The starting design is a helical minibinder of 78 residues that lays its third and fourth helices against a mostly helical surface of its target, 2-hydroxychromene-2-carboxylate isomerase from Alphaproteobacteria. Every effect on binding described here, like every structure, is computed rather than measured.

The target sequence is: MNNNIKFYTVPASPWSFLSLDRIEKISNTYNLDLDFIPVDIFKLFEIQEIKMVSKRPLAIQKNRLNELRRWKDYLKVDFNIKPKFWPVNPNKSCKLIIAASIIYPNDKKNIFNLVKNLSEAIWVHELNIDDDEIIFNIAEKIFDIKKVKEFYFSEMASSILQENTISAAKLDIFGVPTFVYKNQIFWGQDRIFFLEKEIRKLNV

The starting binder is: MSKYEKLKKELVEKLAKYIIEEFGGSEEEILEIIKNFSIKELVIGIYLYTKNEKQRKELMKLFKELLEAEYEEFKEKR

Backbone model:
């Protein structure tokens, strides 16, 4: 119904992190809302029978590092390819994004800033986002988080994360980042070019 | 018929009842709200704004049961 881009994401995904600046530019250029949909990525992988990175063949893991290095150089993004606190369970950060989105549903700019800062905590600042104090300190710089923290600790925040994950699986989404525009699915930071091409064709 | 569909129907009926109890409105107005918002949006809205803890707890219970049933039905159809 809305003219938006749904952005299925977790902060622990380097590919989701690498997407942020380009997707923000597209959102601004075409006046489309970014709706972040965090998922329980380990549950989604379980449902879709996708192996976690550490369980994949070593050749594939090595190639992933090569691709991260190439995209770092190409995009000119200064980040740590092997951050200190990765792999990390991103579900706390995902619930915080959900809570902020519920409490501040119209503050799209600051929701984007929250997602970016949580991602940078891993990929730039060597912080452990599986730590309440770390993620609350990040959010406090952006929002008044009193109500956000209350919702974050509620069973509802966890239930929304579960609902997001089941819904993604039902759409045949199997990884992040995944962008959805007018019911079309684009998986990967390296498919943003095709997403933008489709937006130009269908322009709101 | 299915467990998911039965729970979905029960949850929608409870949402309509609780909206009337907490915020007022005619059944016609409530039906229009239910047509225009997802179950998730309605559950979240009532959860945030109700003063009635029994309503909040029952909605949370039913929503969790609905999600579990949805997932089980999805697994069976794969």
């Amino acid at each position: 119904m809305n003219n938006n881009i749904k952005f299925y994401t977790v902060p622990a995904s380097p590919w989701s992190f690498l997407s942020l600046d380009r997707i923000e530019k597209i959102s601004n250029t075409y006046n489309l809302d970014l709706d972040f949909i965090p998922v329980d990525i380990f549950k989604l992988f379980e449902i879709q029978e996708i192996k976690m990175v550490s369980k994949r063949p070593l050749a594939i893991q090595k190639n992933r590092l090569n691709e991260l290095r190439r995209w770092k150089d190409y995009l000119k993004v200064d980040f740590n390819i092997k951050p200190k606190f990765w792999p990390v369970n991103p579900n706390k950060s995902c619930k915080l994004i959900i809570a902020a989105s519920i409490i501040y549903p119209n503050d799209k700019k600051n929701i984007f800033n929250l997602v970016k800062n949580l991602s940078e905590a891993i990929w730039v600042h060597e912080l452990n986002i599986d730590d309440d104090e770390i993620i609350f300190n990040i959010a406090e710089k952006i929002f008044d988080i009193k109500k956000v923290k209350e919702f974050y600790f509620s069973e509802m925040a966890s239930s929304i994360l579960q609902e997001n994950t089941i819904s993604a699986a039902k759409l045949d989404i199997f990884g992040v980042p995944t962008f959805v525009y007018k019911n079309q699915i684009f998986w990967g930071q390296d498919r943003i070019f095709f997403l933008e091409k489709e937006i130009r064709k269908l322009n709101v | 018929m299915s467990k998911y569909e039965k729970l979905k129907k029960e949850l929608v009926e409870k949402l309509a009842k609780y909206i009337i109890e907490e915020f007022g409105g005619s059944e016609e107005e409530i039906l229009e709200i239910i047509k225009n918002f997802s179950i998730k949006e309605l559950v979240i809205g009532i959860y945030l704004y109700t003063k009635n803890e029994k309503q909040r707890k029952e909605l949370m219970k039913l929503f969790k049961e609905l999600l579990e049933a949805e997932y089980e039905e999805f697994k069976e159809k794969r």

On the binder's third helix, Val43, Ile44, Tyr47 and Leu48 cover a hydrophobic patch formed by the target's Ile102, Phe151, Met156 and Ile160. The fourth helix follows the target from Glu155 to Lys170 and also reaches the target's Lys43 and Ile47. Each mutant is made from the running best and compared with it, beginning with this design.

What does M60Y/R78G do, given that the binder's Met60, in the fourth helix, lies against target Glu155 and Met156, and its terminal Arg78 hydrogen-bonds to the backbone of target Ile47? The mutant is predicted to bind far more weakly and is dropped. Tyr60 touches Met156 but not Glu155, Gly78 makes no lasting contact, and the binder's Tyr47 loses touch with Met156. A bulky ring may fit poorly where flexible methionine lay, though the lost hydrogen bond could also matter.

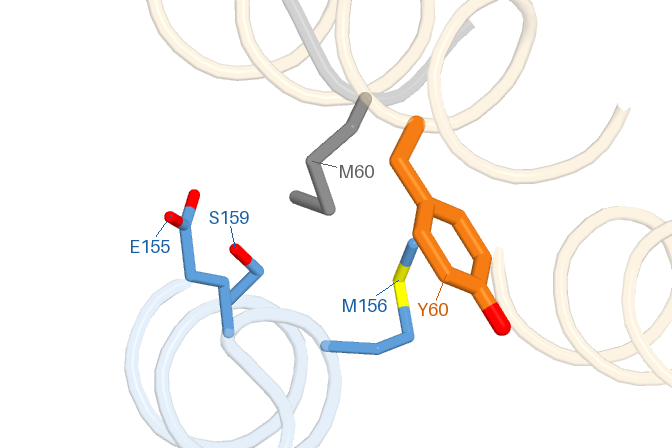
M60Y is shown beside target Glu155, Met156 and Ser159, with the old side chain in gray, the new one in orange and the target's residues in blue. Only one of the repeated predictions is pictured each time, with dashes for its possible hydrogen bonds; a bond that most other predictions lack is treated as absent in the text.

Farther along the fourth helix, Leu67 rests on the target's Ser159, Gln162 and Glu163, and Tyr71 on its Lys43, Ile47 and Ile166. How does L67I/Y71E fare? It is a better predicted binder and becomes the running best. Ile67 stays against Gln162 and Glu163. Glu71 gives up Ile47 but still touches Ile166 and Lys43, now forming a salt bridge with the lysine. That pairing of opposite charges is a plausible source of the gain, although the two mutations are not tested apart.

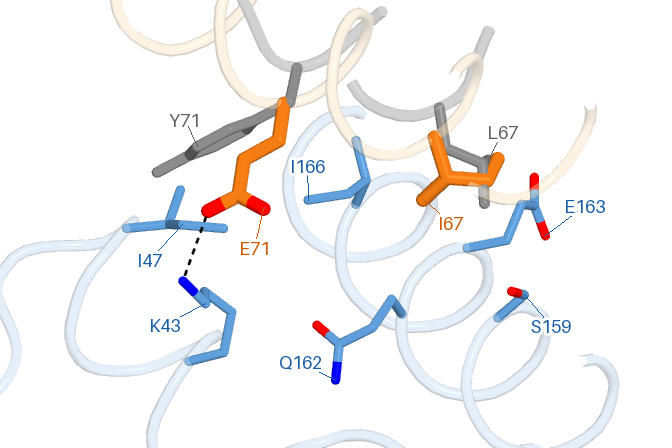
L67I/Y71E is shown with target Lys43, Ile47, Ser159, Gln162, Glu163 and Ile166.

The binder's Leu48 sits against target Ile102 and Phe151, while its Glu70, near the like charge of target Glu163, touches Ile166 and forms a salt bridge with Lys170. What comes of L48I/E70D? Predicted binding is much weaker, so neither mutation is kept. Ile48 has no stable contact, and Asp70 keeps both charge interactions but no longer lies along Ile166 and Lys170. The binder shifts, and its Lys40 loses a salt bridge to Glu163. Both mutations preserve chemical character, which suggests that shape or reach matters at one site or both.

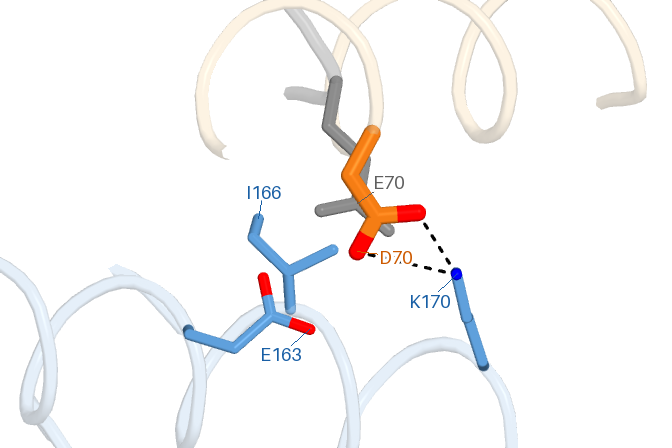
E70D appears with target Glu163, Ile166 and Lys170.

What about Y47I/E71F, which replaces the binder's Tyr47, resting on target Phe151 and Met156, and its Glu71, paired with target Lys43? This is a far poorer predicted binder, and the running best stands. The binder's new isoleucine reaches only Phe151, while Phe71 touches the target's Lys43, Ile47 and Ile166 with no salt bridge. Again the binder moves and its Lys40 parts from target Glu163. The smaller side chain at 47, the missing charge at 71, or both may be responsible.

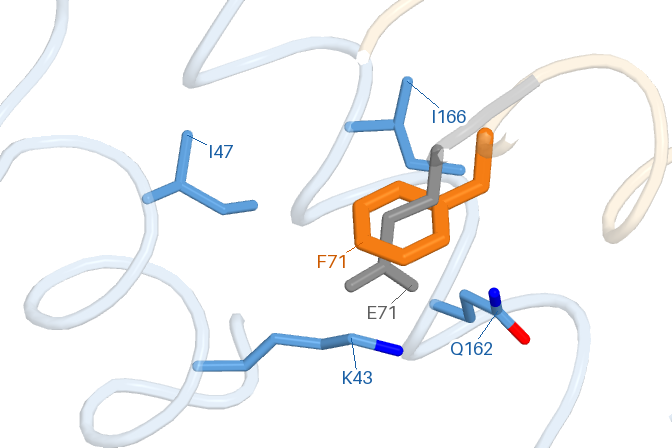
E71F is drawn among target Lys43, Ile47, Gln162 and Ile166.

The binder's Ile20, in the first helix, has no regular partner on the target, whereas Lys40, in the third, forms that salt bridge with target Glu163 and a hydrogen bond with Asn164. Which way does I20K/K40M go? It is predicted to bind more tightly, and both mutations are carried forward. Met40 trades the polar bonds for close contact with target Ile160 and Glu163, and Lys20 stays out of the interface. Elsewhere, the binder's Arg78 switches from target Gln48 to a salt bridge with Glu49. Methionine may help by extending the hydrophobic face without the cost of drawing a charge out of water, though a contribution from Lys20 cannot be excluded.

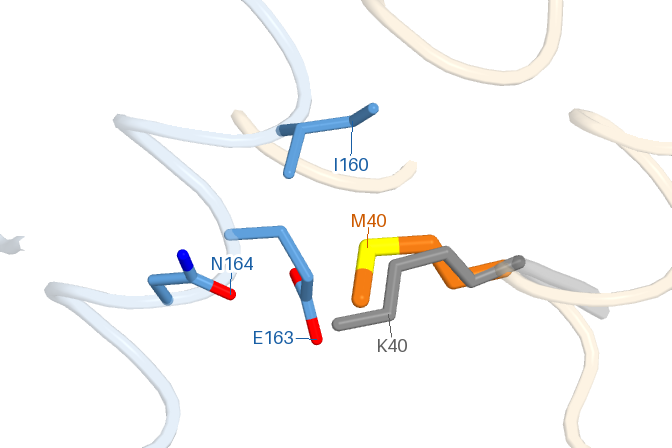
K40M is shown next to target Ile160, Glu163 and Asn164.

In this running best, Ile67 touches the target's Ser159, Gln162 and Glu163, and Glu70 still meets its Ile166 and Lys170. What follows from I67F/E70I? The result is a much poorer predicted binder, which is discarded. It cannot be placed on the target with confidence, so there are no contacts to explain the result. Crowding by the ring and removal of the charge facing Lys170 are both possibilities.

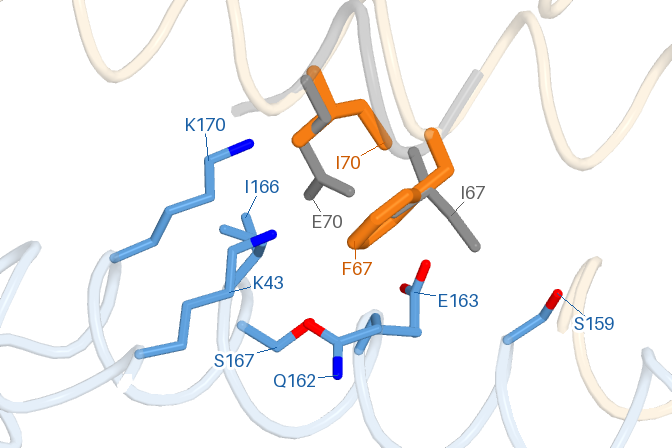
I67F/E70I is shown with target residues including Ser159, Gln162, Glu163, Ile166 and Lys170.

How does the design respond to M60T/L66Y, when Met60 lies on target Glu155 and Met156 and Leu66, in the same binder helix, makes no consistent contact? The mutant is predicted to bind more tightly and takes over as the running best. Thr60 touches only Glu155, Tyr66 just grazes target Glu163, and the binder's Arg78 returns from target Glu49 to Gln48. These contacts do not readily explain the gain, though a small polar side chain may be comfortable beside Glu155.

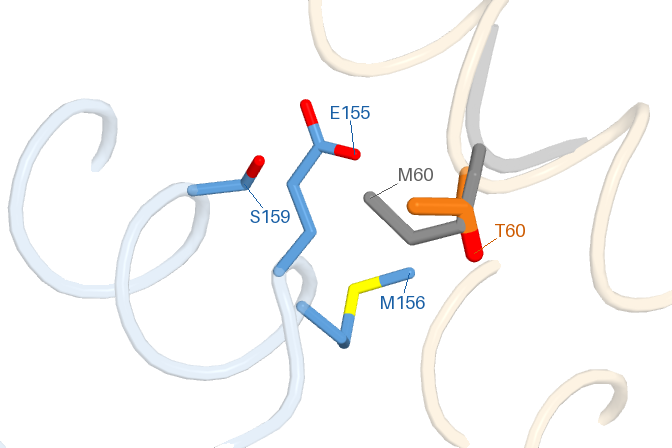
M60T appears beside target Glu155, Met156 and Ser159.

The binder's Tyr47 still covers target Phe151 and Met156, and its Glu71 still meets target Lys43 and Ile166. What happens with Y47I/E71Q? Binding is predicted to be weaker, and the mutant is set aside. The new isoleucine touches only Met156. Gln71 keeps Ile166 and hydrogen-bonds to target Gln162, but the salt bridge is gone. Since glutamine is about the size of glutamate, this hints that charge matters at 71, although the loss of the ring at 47 could also account for it.

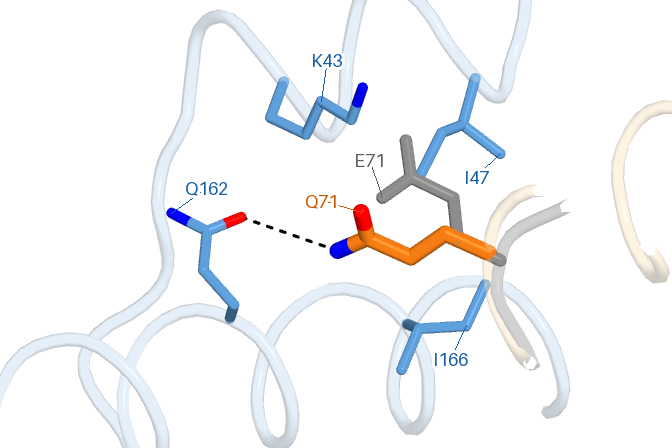
E71Q is shown with target Lys43, Ile47, Gln162 and Ile166.

Does L7V/I39V alter anything, with Leu7 in the binder's first helix and Ile39 in its third, neither in sustained contact with the target? Predicted binding is about the same, and the running best is retained. Neither valine engages the target. The binder's Arg78 loses its hydrogen bond to target Gln48, which suggests that this bond is worth little.

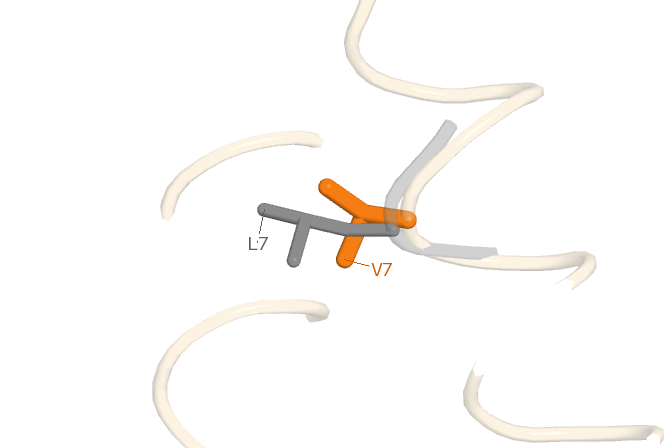
L7V is shown, with no target residue near enough to draw.

Lys14, in the binder's first helix, and Thr50, in a loop, also lack regular partners on the target. What is the effect of K14M/T50L? The mutant is predicted to bind about as tightly as before and is not adopted. Both new side chains remain outside the interface, and an added contact between the binder's Phe63 and target Ile160 brings no evident benefit.

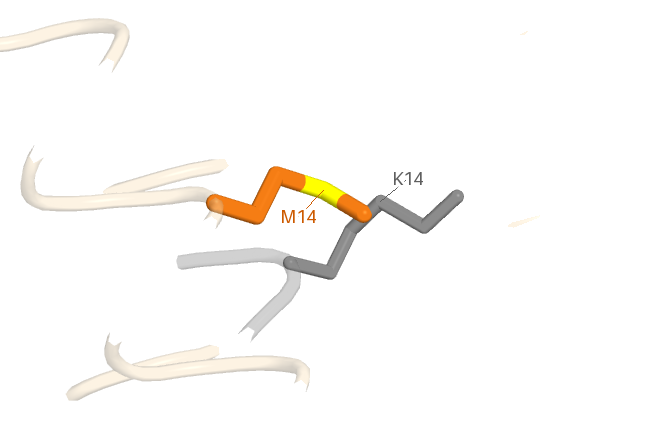
K14M is shown with the old binder laid onto the new pose and no target residue within drawing range.

And G25L/S38T, at two binder loop positions with no lasting hold on the target? Predicted binding is essentially unchanged, so the running best stays. Neither new residue takes up a contact. The binder's Arg78 leaves target Gln48 for Ile47 and Glu49, apparently an even exchange for a mobile chain end.

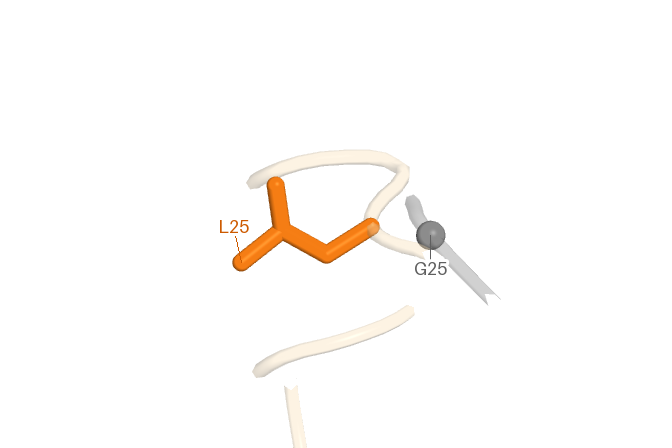
G25L is shown, with no target residue close enough to appear.

What does L7V/E58D bring, pairing the same first-helix mutation with one at the binder's Glu58, a fourth-helix residue that likewise has no settled contact? It is about an equal predicted binder and is not kept. Val7 and Asp58 stay clear of the interface, which probably explains why shortening them matters so little.

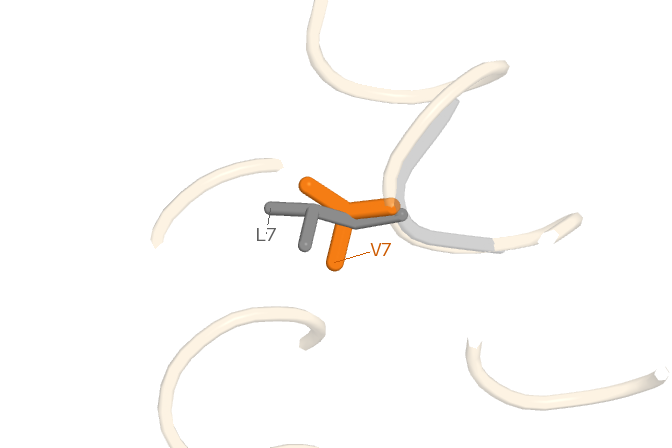
The close-up shows L7V, too far from the target for any of its residues to be drawn.

Near the binder's C-terminus, Phe74 nestles against target Ile47, Ala169 and Lys170, and Arg78 hydrogen-bonds to target Gln48. Where does F74S/R78A land? It is predicted to bind more weakly and is left behind. Ser74 only brushes Lys170, and Ala78 holds no contact. Because the Gln48 bond has been lost before at no clear cost, removal of the phenylalanine ring is the likelier cause, though this mutant does not isolate it.

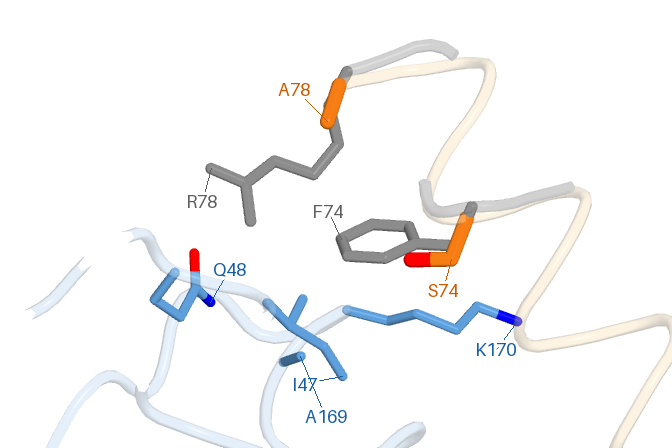
F74S/R78A is drawn with target Ile47, Gln48, Ala169 and Lys170.

With the binder's Thr60 against target Glu155 and its Glu71 paired with target Lys43, how does T60V/E71Y compare? It is a far poorer predicted binder, and the running best remains. Val60 touches target Met156 instead of Glu155. Tyr71 lies against target Ile166 and Lys43, with a hydrogen bond to the lysine in place of the salt bridge. The third helix's contacts also rearrange, with Ile44 losing target Ile160 and Leu48 losing target Ile102. The outcome fits a preference for negative charge at 71, but valine, like tyrosine earlier at 60, also gives up Glu155.

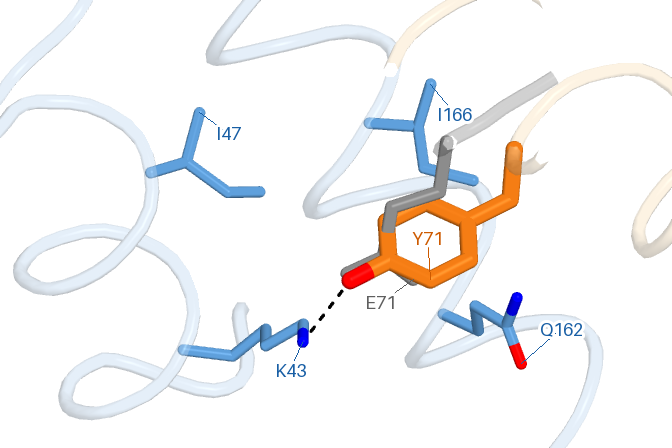
E71Y appears among target Lys43, Ile47, Gln162 and Ile166.

What of I67F/R78F, where the binder's Ile67 lies on target Ser159, Gln162 and Glu163 and its Arg78 bonds to target Gln48? This mutant is predicted to bind much more weakly and is not carried forward. Phe67 keeps those neighbours and adds target Ile166, while Phe78 finds no stable partner. The contacts alone do not explain so large a drop. Both mutants with Phe67 fare badly, so the ring may be too bulky here, but each carries a second mutation.

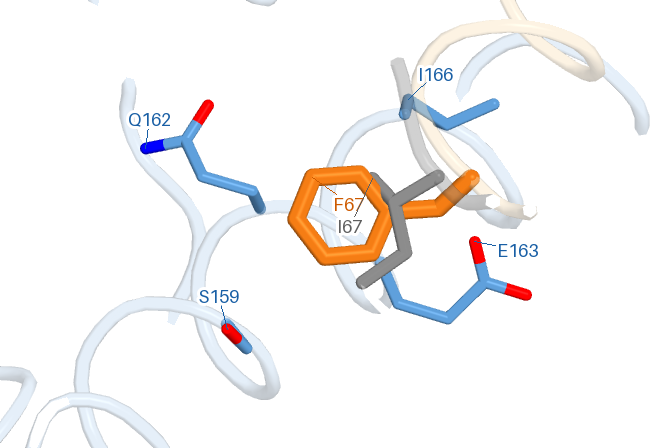
I67F is shown against target Ser159, Gln162, Glu163 and Ile166.

The best design overall carries I20K/K40M/M60T/L66Y/L67I/Y71E. It is predicted to bind far more tightly than the starting design, and its interface is modelled with confidence.

Its sequence is: MSKYEKLKKELVEKLAKYIKEEFGGSEEEILEIIKNFSIMELVIGIYLYTKNEKQRKELTKLFKEYIEAEEEEFKEKR

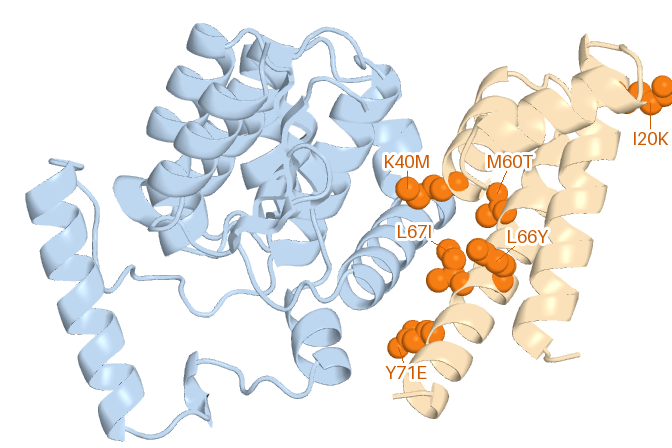
The whole final complex is shown with the target in pale blue, the binder in pale orange and the side chains that differ from the start as orange spheres.

Against this target, the predictions favor a hydrophobic face on the binder's third helix, with Met40, Val43, Ile44, Tyr47 and Leu48 covering the target's Ile102, Phe151, Met156 and Ile160. On the fourth helix they favor nonpolar contact from Phe63, a mid-sized aliphatic residue at 67 and the ring of Phe74, along with a residue at 60, such as threonine, that stays against target Glu155. Matched charges complete the interface: binder Glu71 with target Lys43, binder Glu70 with target Lys170, and binder Lys64 with target Glu155. The case for Glu71 recurs most often, while the roles of binder positions 43, 44, 63 and 64 rest on modelled contacts alone.

Because the mutations come in pairs, each warning is an inference. The predictions lean against isoleucine at binder positions 47 and 48, tyrosine or valine at 60, phenylalanine at 67, a shorter or uncharged residue at 70, a neutral one at 71 and a small one at 74. Keeping Arg78 is prudent, since every mutant lacking it is a poorer predicted binder, although its partner varies. Mutants altered only outside the interface leave predicted binding about where it was.